Scientist: The problem here is a mixed surface: many acidic residues around greasy patches, beside an exposed strand edge. A binder has to answer charge, oil and backbone together. The target is a DUF2150 family protein from Archaeoglobi, and the binder is a 67-residue minibinder.
Target sequence: MEFYSQSRFSNWVNKIAETELDEDNPETFAVFDQMLEDVIIACLSIIRAVKEREIRKADAVKEVEKILGLIPNHDFGDELKNELFQFTLESIKAVLLSFRLYFEGKISKKSFEALLKDALKKEQSGDYEGSLNAVAQMGAKVIKGEQLPELDIPEDSAVISWIDGIDAISSVLELSKIDAPTE
Starting binder, our first reference: MIRYKSLFDSSKRFIARFVYFLYSKYVSRNPGELKEIVEKFEKAMEKGDLKAMLEAFKALIRALFKK

Backbone model:
Amino acid sequence: MEFYSQSRFSNWVNKIAETELDEDNPETFAVFDQMLEDVIIACLSIIRAVKEREIRKADAVKEVEKILGLIPNHDFGDELKNELFQFTLESIKAVLLSFRLYFEGKISKKSFEALLKDALKKEQSGDYEGSLNAVAQMGAKVIKGEQLPELDIPEDSAVISWIDGIDAISSVLELSKIDAPTE
Amino acid sequence: MIRYKSLFDSSKRFIARFVYFLYSKYVSRNPGELKEIVEKFEKAMEKGDLKAMLEAFKALIRALFKK
Repeated sequence: MEFYSQSRFSNWVNKIAETELDEDNPETFAVFDQMLEDVIIACLSIIRAVKEREIRKADAVKEVEKILGLIPNHDFGDELKNELFQFTLESIKAVLLSFRLYFEGKISKKSFEALLKDALKKEQSGDYEGSLNAVAQMGAKVIKGEQLPELDIPEDSAVISWIDGIDAISSVLELSKIDAPTE
Repeated sequence: MIRYKSLFDSSKRFIARFVYFLYSKYVSRNPGELKEIVEKFEKAMEKGDLKAMLEAFKALIRALFKK
């Protein structure tokens, strides 16, 4: 079973390429958020498949790692598109790493504020991989059901794109509860 | 410091995402103008004033990419 393919990523790249961004029509920017949400929905399908015993947790980890390896890159020839695309790709990376930690059972007991502090400290020391991993630990807590609090992020910090990814997980989960019947 | 707030309205969530992203990346380039724009955005968000939020977003895009 394939949960997210290279062709699915390519379809988003094509859709972004075909979209004329217009700040007077903000709906033209929604495609980036839609791409992020599409990946999150696929990851929730992996959770469902594990819960229904269609696949094992170890298989879910492999599926997430496969999707991570498929994340595209593209130059649209437009500075605004390129900036928002790269932001979106970083959000997607943080999302996928969060689900990997969740399926591995690696759910941090640290608070969201402590994990953010870790991420910022690691960023300041140039450890961007460690910084991203700290944000992904926040994401695993969100996937488990914890509520993401308001956070104070330094103005020049790169973690904002990763936190945005975690926030998107929270948003999709809340919409699922609103649209789904009670257990 | 940027006060990041979780947003549940997915149809408008991207506005806040992009405002904070672009501000965080470019603030050192034009700190006075960009800070003013983001402050207006934050006040609009606190009041739930979507129209003012959209005007701040538009101002940010123009300041950075269009003039």

Colleague: One caution first: every structure and outcome we discuss is a computed prediction, and none comes from an assay. In the starting model, the binder's first strand pairs with target Leu151 and Ile153. Its helix 1 covers target Phe29, Leu84 and Phe87, while helix 3 lies near target Glu23 and Asp24.

Scientist: The first step is Arg13Met/Lys58Leu, on helices 1 and 3. Classify its effect on binding to the target as increased, decreased, or unchanged.

Colleague: Decreased, by prediction, so the reference stays. Arg13 forms salt bridges with target Asp33 and Asp167 and rests on Ala168; Met13 holds nothing steadily. Lys58 pairs with target Asp24 and touches Glu23, but Leu58 keeps only the Glu23 contact. A likely reason is that two positive charges disappear from an acidic surface.

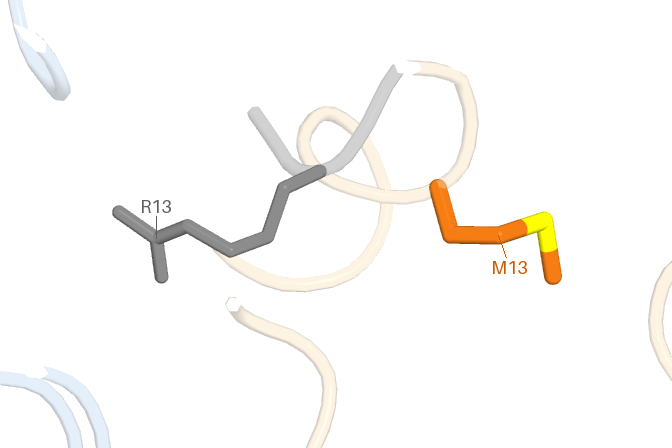
Close-up of Arg13Met, with the old side chain gray and the new one orange; the target's residues would be blue, but none is close enough to be drawn. Here and below, any dashes link polar atoms that lie close in one sampled model; the text goes by what most predictions agree on, which may be fewer bonds.

Scientist: Next, Tyr4Glu/Lys5Ser, at the end of strand 1 and just after it. Quick sanity check: gain, loss, or wash?

Colleague: Loss, in the predictions, and the reference is unchanged. Tyr4 pairs backbone to backbone with target Leu151, reaches Ile153, Ile160 and Ile163, and hydrogen-bonds to Asp164. Glu4 keeps none of that, and Ser5 loses Lys5's contact with target Glu150. The binder also shifts, and Ile2 gives up its strand pairing with Ile153. Probably a negative side chain is a poor fit among the target's acids and isoleucines.

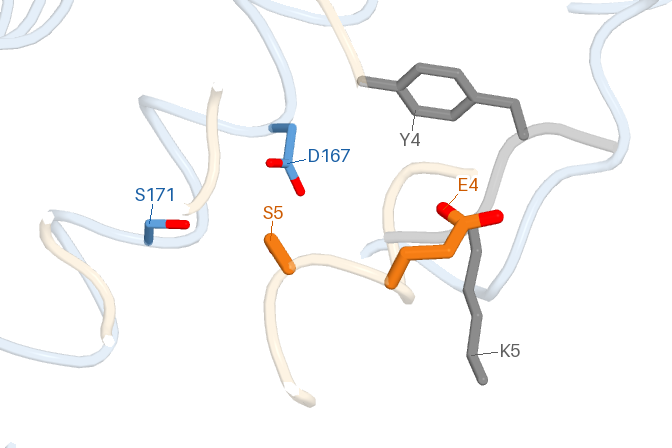
Close-up of Tyr4Glu/Lys5Ser, with target Asp167 and Ser171 drawn.

Scientist: If we make Phe14Glu/Lys66Tyr, on helix 1 and in the loop after helix 3, do we lose affinity?

Colleague: Yes, predicted affinity falls, and the mutations are dropped. Phe14 packs against target Pro26, Phe29 and Ala30, whereas Glu14 touches only Ala30. Tyr66 merely grazes target Glu23, where Lys66 has a salt bridge. The likely trouble is a charge placed in a greasy patch, plus a useful positive charge removed, though the pair can't tell us how much each matters.

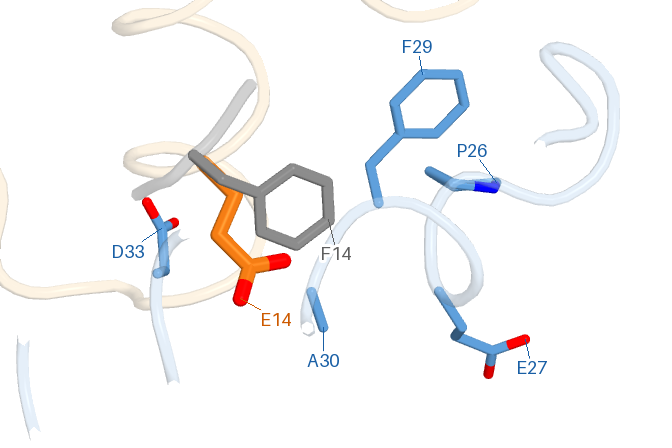
Close-up of Phe14Glu, with target Pro26, Phe29, Ala30 and Asp33 among the residues drawn.

Scientist: Then Tyr26Ile/Lys58Leu, on helices 1 and 3. Increased, decreased, or unchanged binding?

Colleague: Strongly decreased, as predicted; the reference holds. Before the change, Tyr26 hydrogen-bonds to target Glu83 and Lys58 pairs with Asp24. Neither Ile26 nor Leu58 can offer those polar contacts, which may contribute. But the model doesn't settle on a dependable arrangement for this variant, so there are no new contacts to reason from.

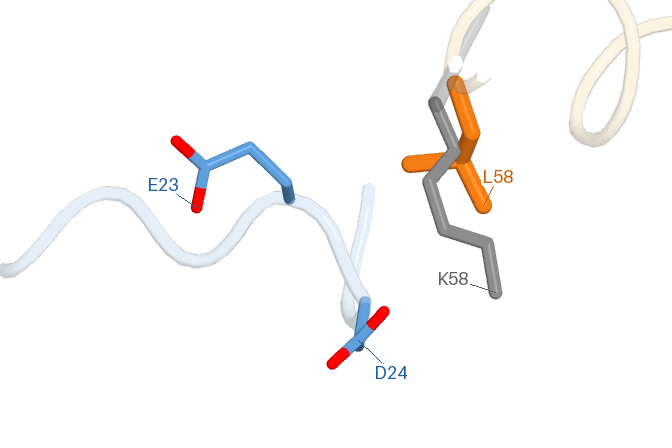
Close-up of Lys58Leu, with target Glu23 and Asp24 drawn.

Scientist: Arg3Gln/Phe65Leu, on strand 1 and helix 3: gain, loss, or wash?

Colleague: Loss, again a prediction, so we keep the reference. Residue 3 only skims target Glu150, Leu151 and Asp152 either way. Phe65 lies against target Glu79, Leu80 and Glu83, while Leu65 just grazes Glu23. The smaller side chain probably covers too little here, though Arg3Gln also removes a positive charge and isn't tested alone.

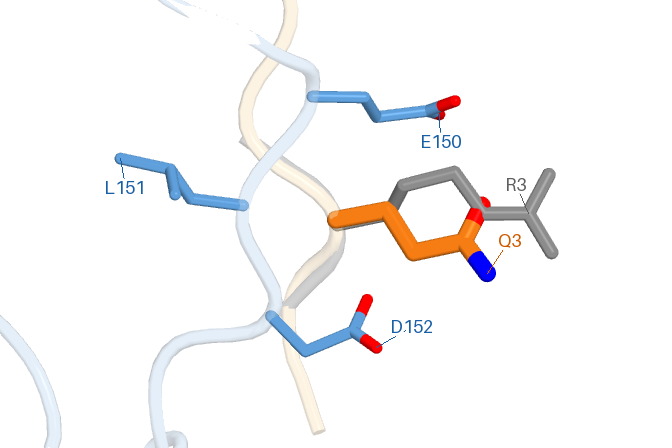
Close-up of Arg3Gln, with target Glu150, Leu151 and Asp152 drawn.

Scientist: If we make Tyr20Trp/Ser24Glu, both on helix 1, do we lose affinity?

Colleague: Yes, the predicted affinity drops, and neither mutation is kept. Tyr20 packs on target Ile160, but Trp20 finds no steady partner. Glu24 now sits against target Glu155, which Ser24 only brushed. Like charges side by side are a plausible cost, and a new salt bridge from Lys5 to target Glu150 doesn't make up for it.

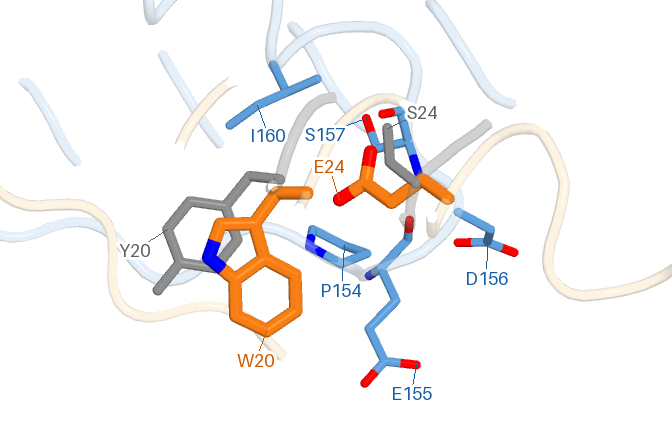
Close-up of Tyr20Trp/Ser24Glu, with target Glu155, Asp156 and Ile160 among the residues drawn.

Scientist: The next step is Phe14Leu/Leu54Val, on helices 1 and 3. Classify the effect on binding.

Colleague: Increased, by prediction, and this becomes the new reference. Leu14 keeps Phe14's contacts with target Phe29 and Ala30, trading Pro26 for Asp33. Val54 stays on Pro26, where Ile15 now joins it. Phe57 gains contact with Glu23, and Met1's backbone hydrogen-bonds to Glu155. Perhaps smaller greasy side chains fit this patch better, but the two mutations aren't separated.

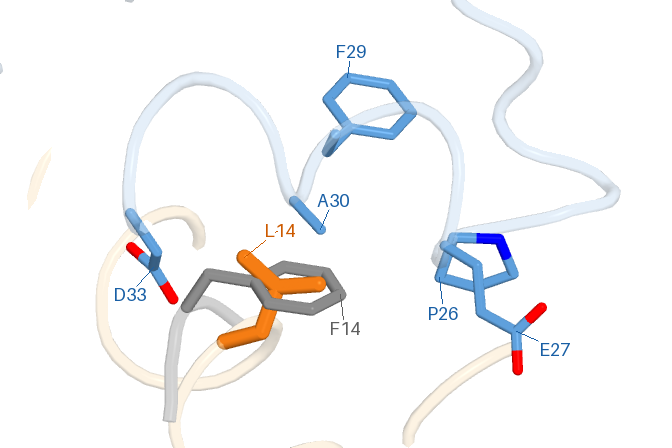
Close-up of Phe14Leu, with target Pro26, Phe29, Ala30 and Asp33 among the residues drawn.

Scientist: On that design, Lys5Arg/Arg13Ser, in the loop after strand 1 and on helix 1. Gain, loss, or wash?

Colleague: Wash, as far as the predictions go, so the reference doesn't move. Arg5 still packs on target Glu150, as expected when one positive side chain replaces another. Ser13 drops Arg13's salt bridges with Asp164 and Asp167. Phe8 picks up Asp33, Glu37 and Ala168, which may offset that, while Met1 loses its backbone hydrogen bond to Glu155.

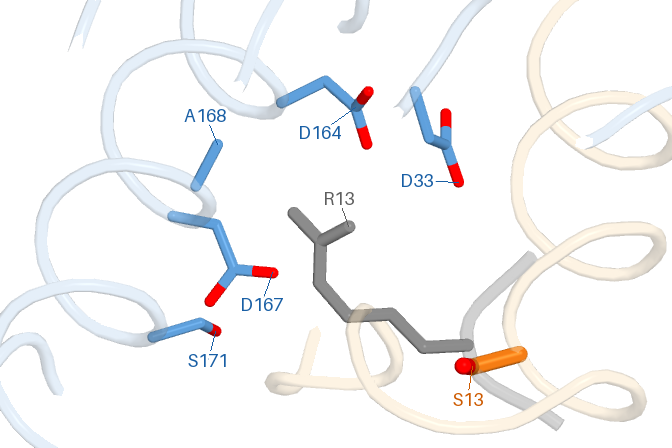
Close-up of Arg13Ser, with target Asp33, Asp164, Asp167 and Ala168 among the residues drawn.

Scientist: If we make Phe18Ile/Lys25Arg, both on helix 1, do we lose affinity?

Colleague: No, we gain it, in prediction, and the pair is carried forward. Ile18 holds target Phe29 and Leu84 but gives up Phe32 and Phe87. Arg25 preserves Lys25's salt bridge with Glu83. Likely the site needs a greasy residue at 18 without needing an aromatic one, though the contacts alone don't show why the result improves.

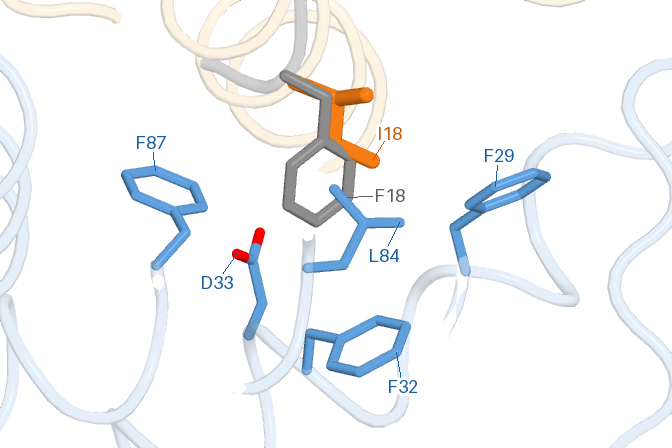
Close-up of Phe18Ile, with target Phe29, Phe32, Leu84 and Phe87 among the residues drawn.

Scientist: Now Ile2Leu/Arg13Met, on strand 1 and helix 1. Increased, decreased, or unchanged?

Colleague: Decreased, and by a large margin in the predictions; the reference stays. Leu2 keeps both the strand pairing with target Ile153 and the contact with Glu155. Met13 just grazes Asp167 and Ser171, where Arg13 packs on Ser171 in this reference. Tyr4 also lets go of Ile160. Those losses look too small to explain the size of the drop.

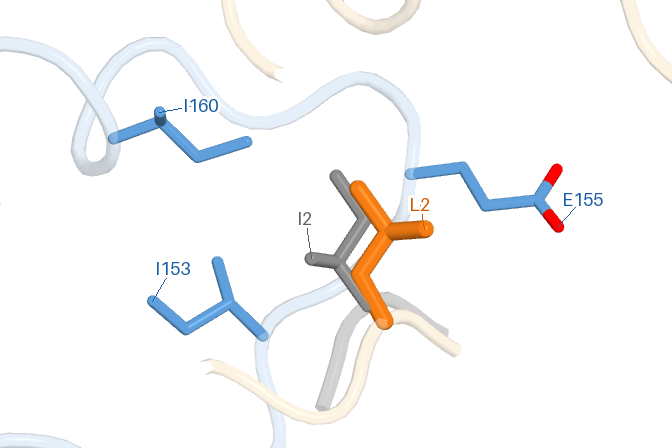
Close-up of Ile2Leu, with target Ile153, Glu155 and Ile160 drawn.

Scientist: Phe21Ala/Ile61Ala, on helices 1 and 3. Gain, loss, or wash?

Colleague: Loss, and a large predicted one, so both mutations are discarded. Phe21 covers target Glu83, Leu84 and Phe87, and Ala21 reaches only Phe87. Ala61 keeps Glu23 but loses Phe29. Cutting two bulky greasy side chains down to methyl groups probably leaves the patch poorly covered. New contacts, such as Arg17's hydrogen bond to Thr88, don't rescue it.

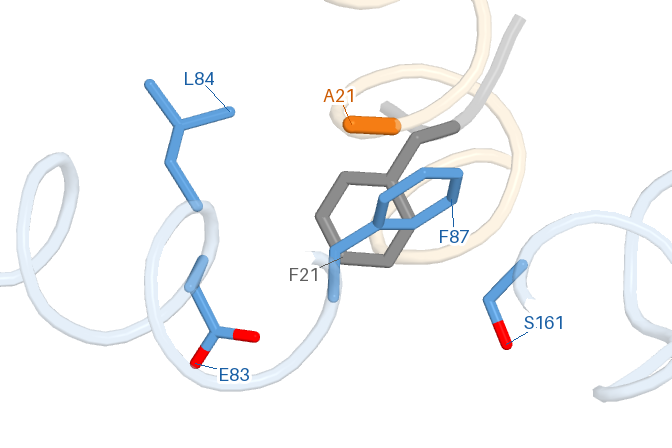
Close-up of Phe21Ala, with target Glu83, Leu84 and Phe87 among the residues drawn.

Scientist: If we make Met1Leu/Leu22Val, in the leading loop and on helix 1, do we lose affinity?

Colleague: Yes, affinity is predicted to fall, and the reference is kept. Met1 touches target Asp152, Ile153 and Pro154, and its backbone hydrogen-bonds to Glu155. Leu1 loses Ile153 and that hydrogen bond. Val22 no longer grazes Leu84, and Tyr26 stops packing on Glu83. All the side chains involved are greasy, so the contacts record the loss without really explaining it.

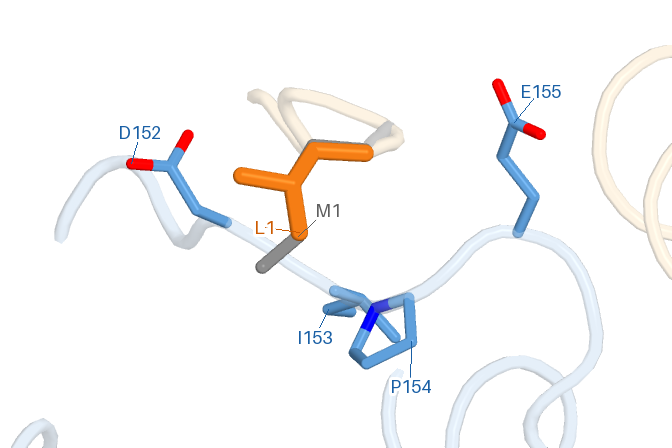
Close-up of Met1Leu, with target Asp152, Ile153, Pro154 and Glu155 drawn.

Scientist: Ile15Ser/Arg17Gly, close together on helix 1. Classify the effect.

Colleague: Decreased, heavily, according to the predictions; nothing carries over. Arg17 has salt bridges with target Asp33 and Asp164 and packs on Phe87, but Gly17 only brushes the surface. Ser15 swaps Ile15's contact with Pro26 for a hydrogen bond to Asp164. The binder shifts, and Leu14 loses Ala30 and Asp33. Losing Arg17's charge and bulk is a likely part of the cause, but Ile15Ser comes with it.

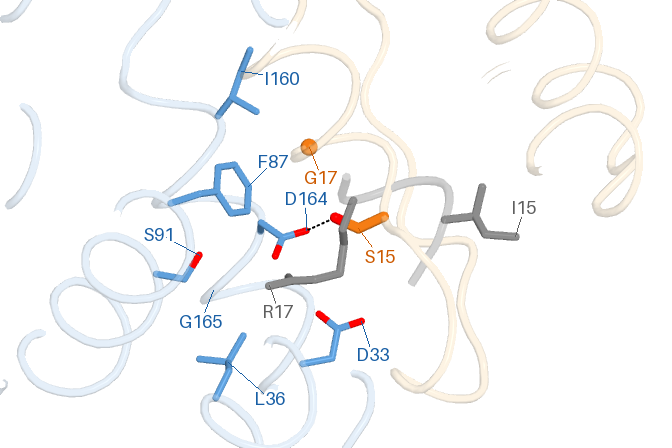
Close-up of Ile15Ser/Arg17Gly, with target Asp33, Phe87, Ile160 and Asp164 among the residues drawn.

Scientist: Phe8Lys/Phe21Tyr, in the loop before helix 1 and on the helix itself. Gain, loss, or wash?

Colleague: Gain, as predicted, and this is the new reference. Tyr21 still packs on target Glu83 and Phe87, and it adds hydrogen bonds to Glu83's side chain and backbone. Lys8 barely reaches Glu174, though Phe8 packs there and on Ser171. The likely advantage is an aromatic ring that also carries a polar group beside an acid; Lys8's share is unknown.

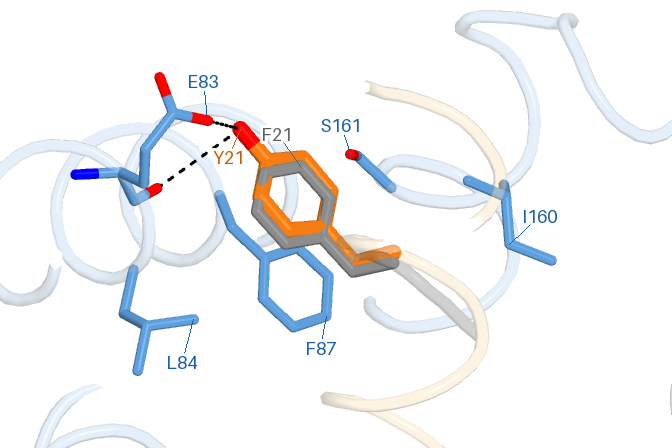
Close-up of Phe21Tyr, with target Glu83, Leu84 and Phe87 among the residues drawn.

Scientist: If we make Ser10Pro/Tyr26Phe, both on helix 1, do we lose affinity?

Colleague: No, predicted affinity is about the same, so the reference remains. Residue 10 has no steady target contact before or after. Phe26 still packs on target Glu83 but can't make Tyr26's hydrogen bond, and Lys66 loses its salt bridge with Glu23. The retained aromatic packing may be enough here.

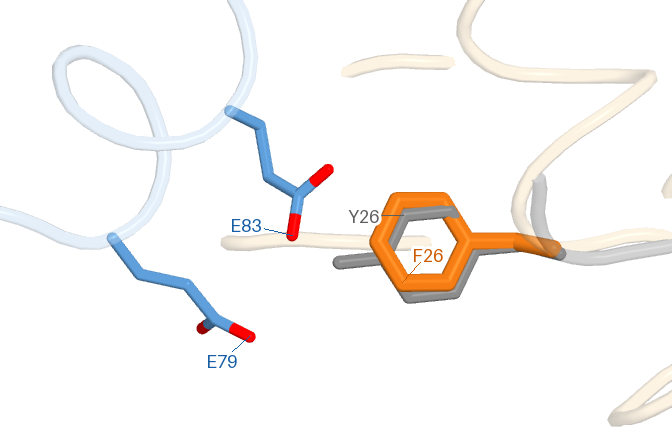
Close-up of Tyr26Phe, with target Glu79 and Glu83 drawn.

Scientist: So which design finishes best?

Colleague: The one with Phe8Lys/Phe21Tyr, which also carries Phe14Leu/Leu54Val and Phe18Ile/Lys25Arg. It is predicted to bind far better than the start.
Final binder sequence: MIRYKSLKDSSKRLIARIVYYLYSRYVSRNPGELKEIVEKFEKAMEKGDLKAMVEAFKALIRALFKK

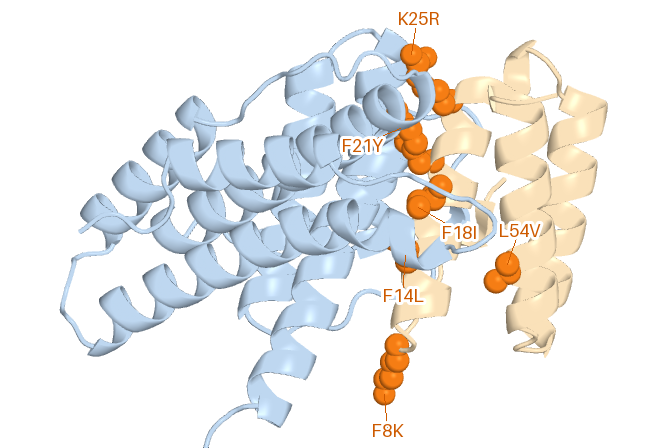
The whole final complex, with the target pale blue, the binder pale orange, and the side chains that differ from the start shown as orange spheres.

Scientist: What does this target want from a binder?

Colleague: The predictions favor three things. First, a strand edge: Ile2 and Tyr4 pair with target Ile153 and Leu151, and Tyr4 also reaches Asp164 and Asp167. Glu at position 4 does badly, though only alongside Lys5Ser.

Second, greasy side chains of the right size on the helices. Leu14, Ile18 and Val54 suit the patch around target Pro26, Phe29 and Leu84, and Phe65 covers Leu80. Position 21 favors an aromatic, with Tyr able to bond Glu83 as well. Avoid Glu at 14, and be wary of Ala at 21 and 61.

Third, positive charge facing the acids: Arg17 toward Asp33 and Asp164, Arg25 toward Glu83, and Lys58, Arg62 and Lys66 toward Glu23 and Asp24. Leu58 appears only in losing pairs. Position 13 is less clear, since Met accompanies two losses yet Ser comes with a wash. Extra negative charge on the binder looks unwise.

Most of these mutations are tested in pairs, so each single-residue lesson is a lead to test alone.